# Interface mutations in a minibinder against a DUF523 domain-containing protein

A largely helical surface that mixes leucines and alanines with charged and polar side chains poses a double problem: a binder must cover the nonpolar patches while leaving the polar groups paired or solvated. Here that surface belonged to a DUF523 domain-containing protein from Bacillota, and the binder was a 94-residue miniprotein. All structures and binding effects were computed estimates and await experimental testing.

Target sequence (possibly one domain of the protein): MILVSACLLGDNCKYNGGNNYTKEIARLKRDIVLPVCPEELGGLLTPRLPAQFDRADGEALLDGRCKVWDAKGNDVTQNFLSGAAKALAMAQRRGVHTAILKERSPSCGVSSVYITERGTAPVVGMGVTAALLKKNGIKVLSDEKLHQWLPLIERDL

Starting binder: MSEEPLRPSVRGQQIGPRSYIFIFRNVKAEDAENAIREIMKEDEFKEIKYIIAVEVDEDISAFLFARKSSPDFDPDEVARELYEELEKFIEERR

The binder faced the target's helices with its β-strands, reaching from target L62 and D63 across L81, A85 and A89 to R93. A script chose the mutations. Each design was made from and compared with the current lead, initially the starting binder.

## I15S and D59E

Binder I15, on strand 1, rested against target L132, while loop residue D59 grazed target R93. Mutating them to serine and glutamate was computed to be strongly unfavorable. No reliable complex emerged. Serine may have left the leucine uncovered, although its effect was not separated from that of D59E.

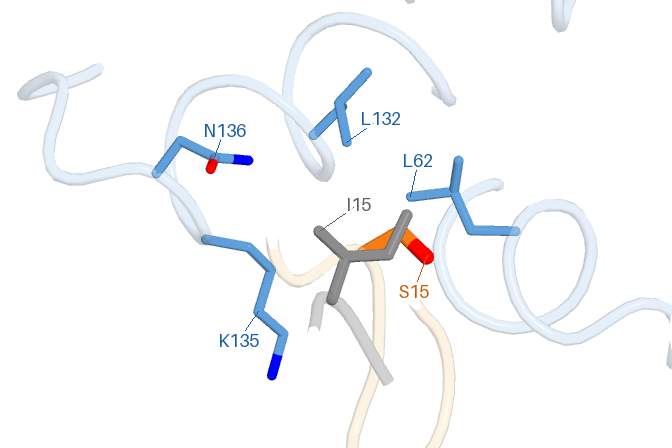
I15S beside target L62, L132, K135 and N136, with the old side chain gray, the new one orange and target residues blue. Dashes in these pictures mark polar contacts in a single prediction; only those that persist from model to model count as bonds in the text.

## Y50I and V56I

Isoleucine replaced two strand 3 residues. Y50 had hydrogen-bonded to the target's L62 backbone and contacted its L62, G64 and L81; V56 had met target K86 and A89. The modelled interface deteriorated sharply, leaving the binder's placement uncertain. Isoleucine lacks tyrosine's reach and hydroxyl, a plausible contributor.

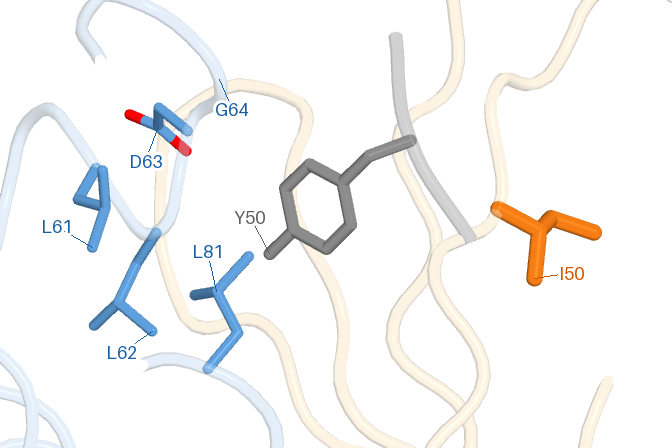
Y50I overlaid on the current lead's pose, near target L62, G64 and L81.

## Q13L, R25L and Y50F

Binder Q13, R25 and Y50 formed hydrogen bonds to the target's K135 backbone, Q92 and L62 backbone, respectively. With all three made nonpolar, the design was far less likely to bind, by the model. Its contacts could not be assigned. None of the new side chains can form those bonds, which suggested that nonpolar bulk was a poor substitute.

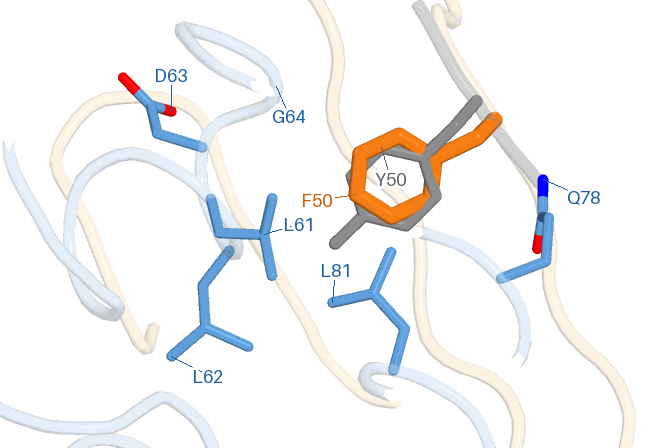
Y50F with target L62, G64, Q78 and L81.

## R18W and D57E

The binder's loop residue R18 lightly touched target D63, and D57 on strand 3 formed a salt bridge with target R93. Introducing tryptophan and glutamate was computed to be highly unfavorable and gave no dependable pose. Glutamate preserved the charge, so the bulky, neutral tryptophan was a reasonable but unproven suspect.

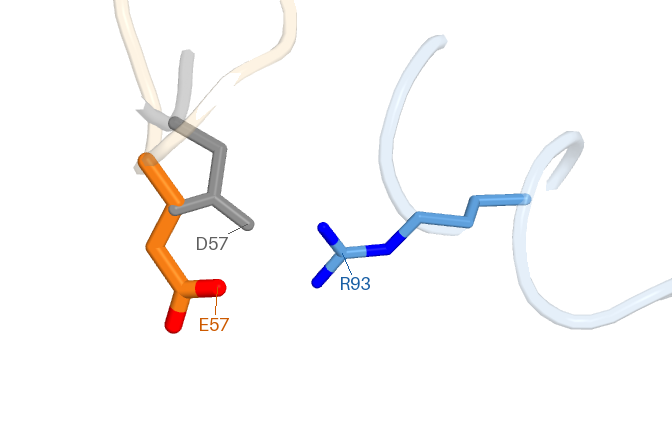
D57E overlaid on the current lead's pose, beside target R93.

## K49E and I52G

On strand 3, K49 lay against target G64 and I52 against target Q78, L81 and S82. Reversing the first residue's charge and deleting the second's side chain made the modelled interface deteriorate severely. No convincing pose remained. Glycine offers little packing surface and tends to destabilize strands, either of which could have contributed.

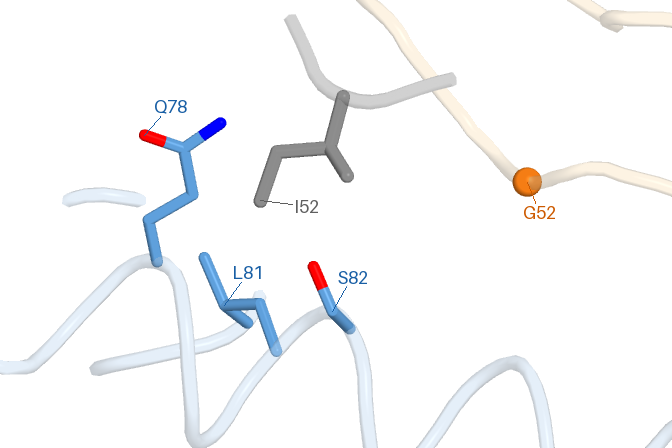
I52G overlaid on the current lead's pose, facing target Q78, L81 and S82.

## I23Y, I52H and V56M

This design mutated binder I23, which skimmed target A89 and Q92; I52, which covered target Q78, L81 and S82; and V56, which met target K86 and A89. By the model, binding became much less likely, and the geometry was unresolved. Larger or more polar replacements for these β-branched residues may have fitted poorly against the helix.

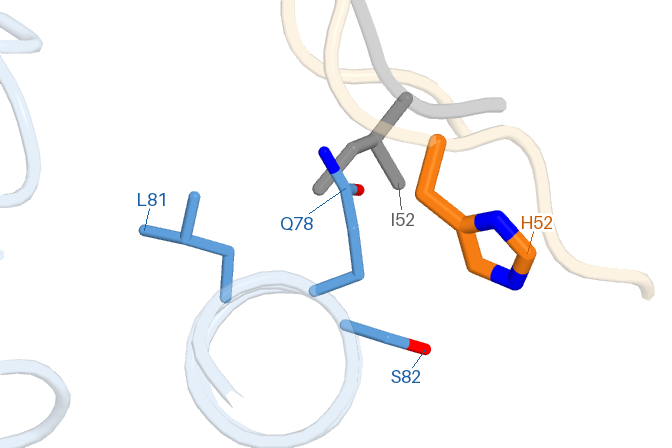
I52H with target Q78, L81 and S82.

## G16F, E55R and L64F

Binder G16 and E55 made marginal contact with target D63 and K86, respectively, while L64 on strand 4 sat against target L81. The three mutations were computed to be very unfavorable, with no trustworthy placement. Crowding by the phenyl rings and repulsion between the new arginine and target K86 were both possible causes.

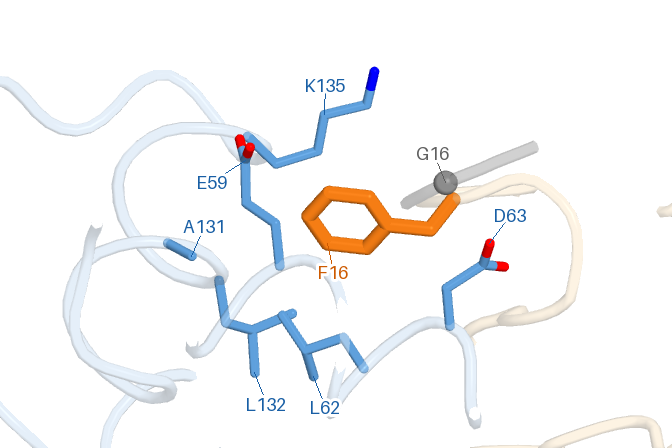
G16F among target L62, D63, L132 and K135.

## P17G, E55D and D57E

In the current lead, loop residue P17 leaned on target D63, E55 brushed target K86, and D57 paired with target R93. The modelled interface deteriorated greatly upon mutation. Nevertheless, G17 and D55 made backbone hydrogen bonds with target D63 and K86, and E57 kept the salt bridge. These contacts did not explain the result; added loop flexibility from glycine was one possibility.

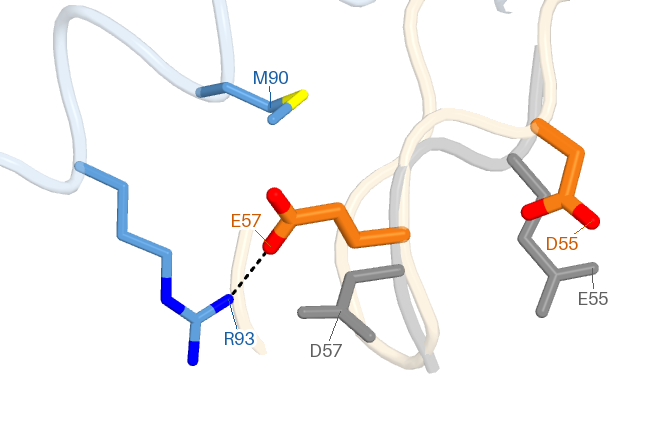
D57E and E55D with target M90 and R93.

## K49E and L64I

Binder K49, against target G64, became glutamate, and L64, against target L81, became its isomer isoleucine. The pair was computed to be unfavorable, though less severely than the preceding designs. E49 scarcely reached target G64, and I64 traded target L81 for a faint contact with A85. Looser packing at either position could have accounted for the decline.

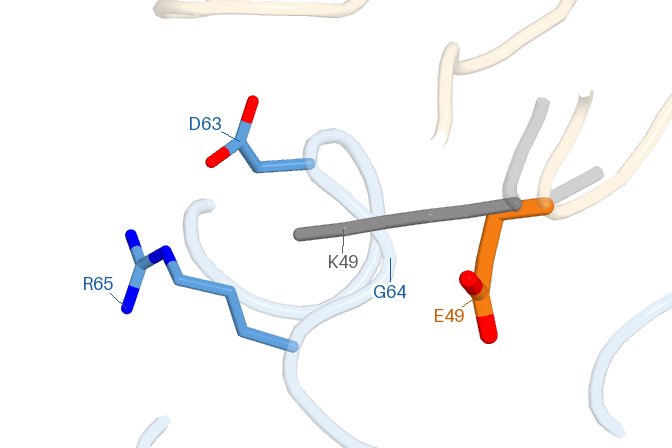
K49E beside target D63, G64 and R65.

## Q13E, I52T and V54A

Binder Q13 bonded to the target's K135 backbone, while I52 and V54 together covered target Q78, L81, S82 and K86. Their replacement left the design far less likely to bind, by the model, and without a credible pose. Charged glutamate cannot donate a hydrogen bond, and the smaller strand 3 residues probably covered less of the helix.

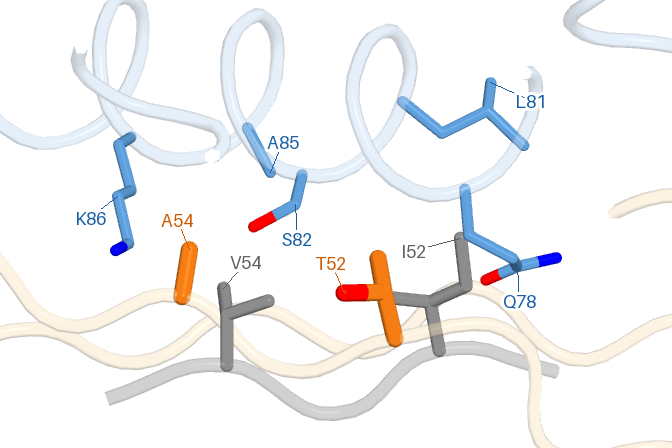
I52T and V54A facing target Q78, L81, S82, A85 and K86.

## I21L and I60D

I21 on binder strand 2 contacted target A85, and I60 on strand 4 lay along target R93. With leucine and aspartate in their places, the modelled interface deteriorated markedly. New contacts were indeterminate. An acid near arginine might seem attractive, but position 60 may have needed nonpolar packing; altered branching at 21 could also have mattered.

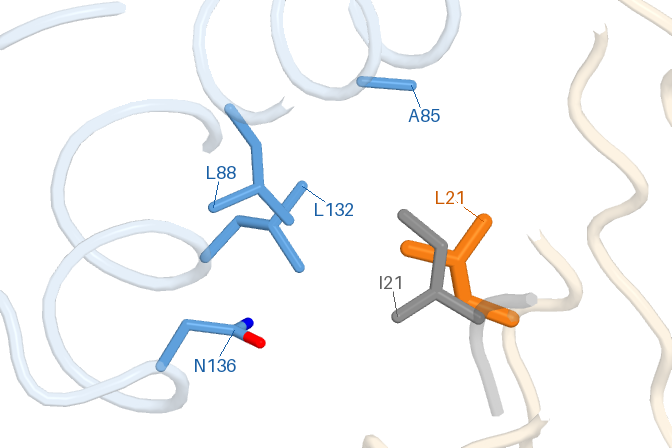
I21L with target A85, L88, L132 and N136.

## D59G and S70D

Both mutations fell in binder loops, where D59 grazed target R93 and S70 had no persistent partner. The combination was computed to be favorable and became the current lead. Neither new residue steadily touched the target, but binder I21 gained contact with target L88 while V54 lost target S82. The contacts offered no clear explanation, and the benefit may have been indirect.

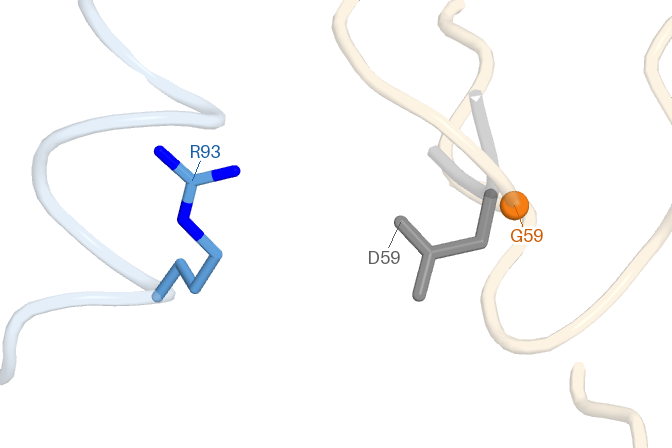
D59G near target R93.

## D57E and G59D

Binder D57, paired with target R93, was lengthened to glutamate, and G59, which lacked a steady contact, reverted to aspartate. The modelled interface improved, and this design, still carrying S70D, became the current lead. E57 formed salt bridges with target R93 and R94, and D59 with R93. The acids probably suited this basic patch jointly, since D57E had not been enough in earlier combinations.

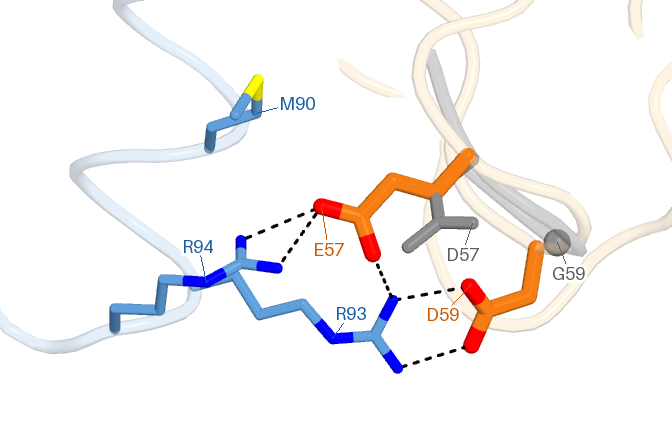
D57E and G59D with target M90, R93 and R94.

## I21M, Y50S and D59E

These mutations altered binder I21, against target A85; Y50, against target L62, G64 and L81; and D59, now paired with target R93. Binding was much less likely, by the model, and no pose was well defined. Serine could hardly have filled the tyrosine's space or reached its backbone partner, though the other mutations may have shared the cost.

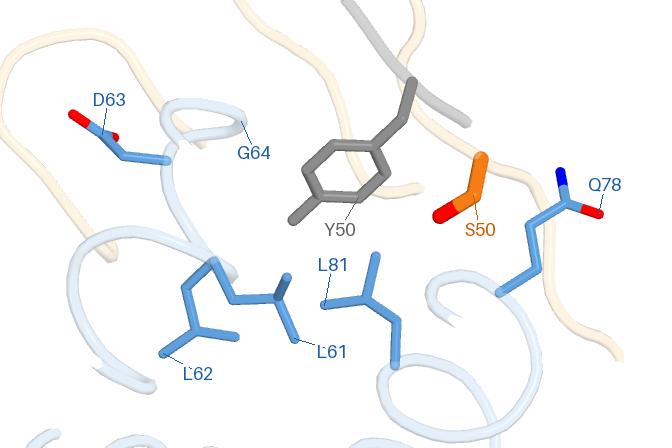
Y50S overlaid on the current lead's pose, near target L62, G64 and L81.

## K49Q, Y50H and L64H

Binder K49, Y50 and L64 together covered target L62, G64 and L81. Substituting glutamine and two histidines was computed to be strongly unfavorable. The binder could not be placed reliably; polar imidazole rings were perhaps ill suited to the target's leucines.

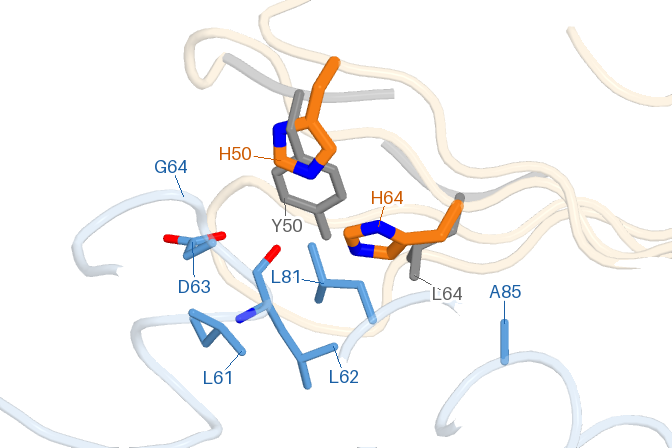
Y50H and L64H overlaid on the current lead's pose, with target L62, G64, L81 and A85.

## R25E and R94Q

R25 on strand 2 hydrogen-bonded to target Q92, whereas the binder's own terminal R94 had no lasting contact. Replacing both made the modelled interface deteriorate substantially. E25 found no steady partner, binder R11 bonded to target Q92 instead, and binder R18 approached the like-charged target R65. The lost R25 bond and that repulsion may have outweighed the new bond.

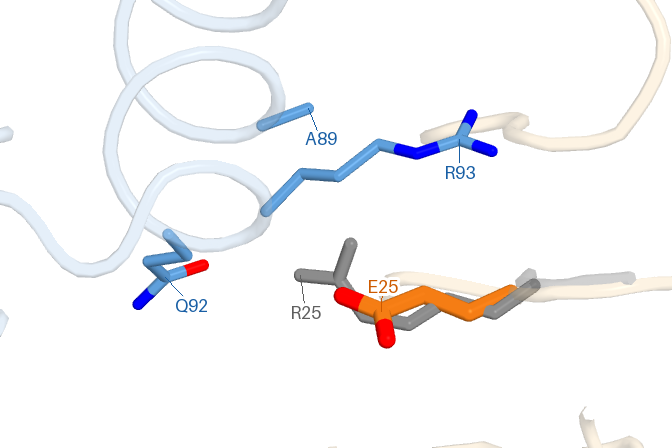
R25E with target A89, Q92 and R93.

## Q13T, I60L and P71S

Binder Q13 bonded to the target's K135 backbone, I60 rested on target R93, and loop residue P71 had no stable contact. The mutated design was more likely to bind, by the model, and became the current lead. L60 reached target A89 as well as R93, while T13 only brushed target N136. Binder N26 gained a hydrogen bond to target R93 and V56 met target M90, although S19 lost a backbone hydrogen bond to target D63. Closer packing around target A89 to R93 was a plausible cause, but no mutation was isolated.

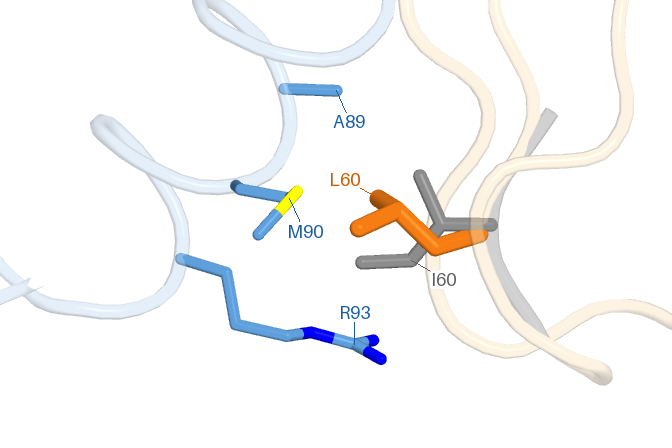
I60L with target A89, M90 and R93.

## E55Q, D59Q and A66P

Binder E55 skimmed target K86, D59 paired with target R93, and A66 on strand 4 touched target D63. Neutralizing both acids and introducing proline was computed to be highly unfavorable. No reliable complex resulted. Glutamine cannot form a salt bridge, and proline may have disrupted the strand.

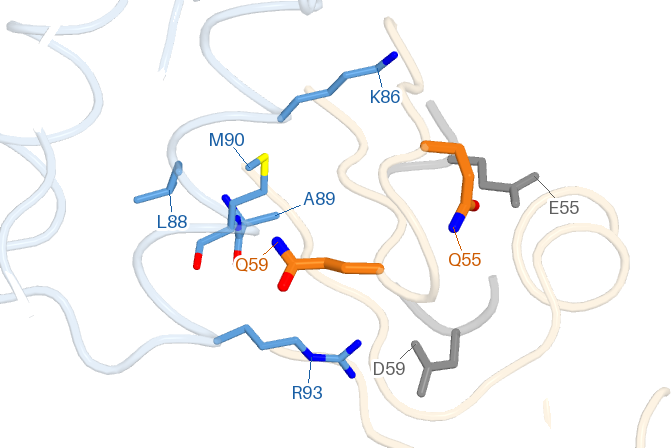
D59Q and E55Q overlaid on the current lead's pose, near target K86, M90 and R93.

## The resulting binder and the target's preferences

The best design carried Q13T, D57E, I60L, S70D and P71S. By the model, it was far more likely to bind than the starting binder, and its interface was predicted with confidence.

Final binder: MSEEPLRPSVRGTQIGPRSYIFIFRNVKAEDAENAIREIMKEDEFKEIKYIIAVEVEEDLSAFLFARKSDSDFDPDEVARELYEELEKFIEERR

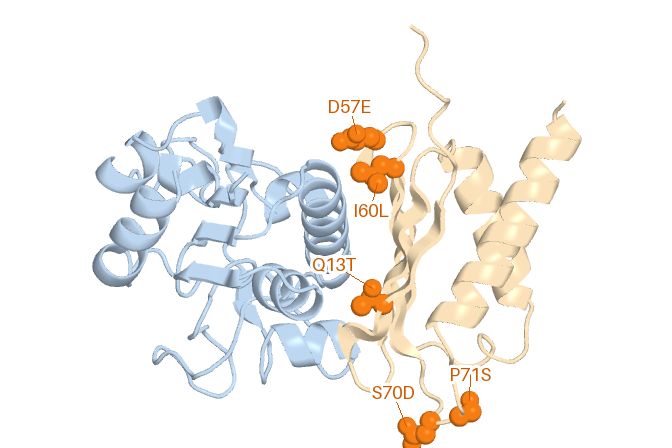
The final complex, with the target pale blue, the binder pale orange and side chains differing from the start as orange spheres.

The predictions favored an aliphatic sheet face, with binder I21, I23, I52, V54, V56, L60 and L64 covering the target helix from Q78 to R93, and I15 against target L62, L132 and K135. At binder position 50 they favored tyrosine, which combined ring packing with a hydrogen bond to the target's L62 backbone. Polar partners completed the preferred interface: acids at 57 and 59 and N26 for target R93, R25 for target Q92, and S19 for target D63.

The predictions disfavored designs that replaced Y50 or R25, made the aliphatic face smaller or more polar, or put glycine or proline into its strands. Because mutations always came in groups, these preferences were inferred from combinations rather than established position by position.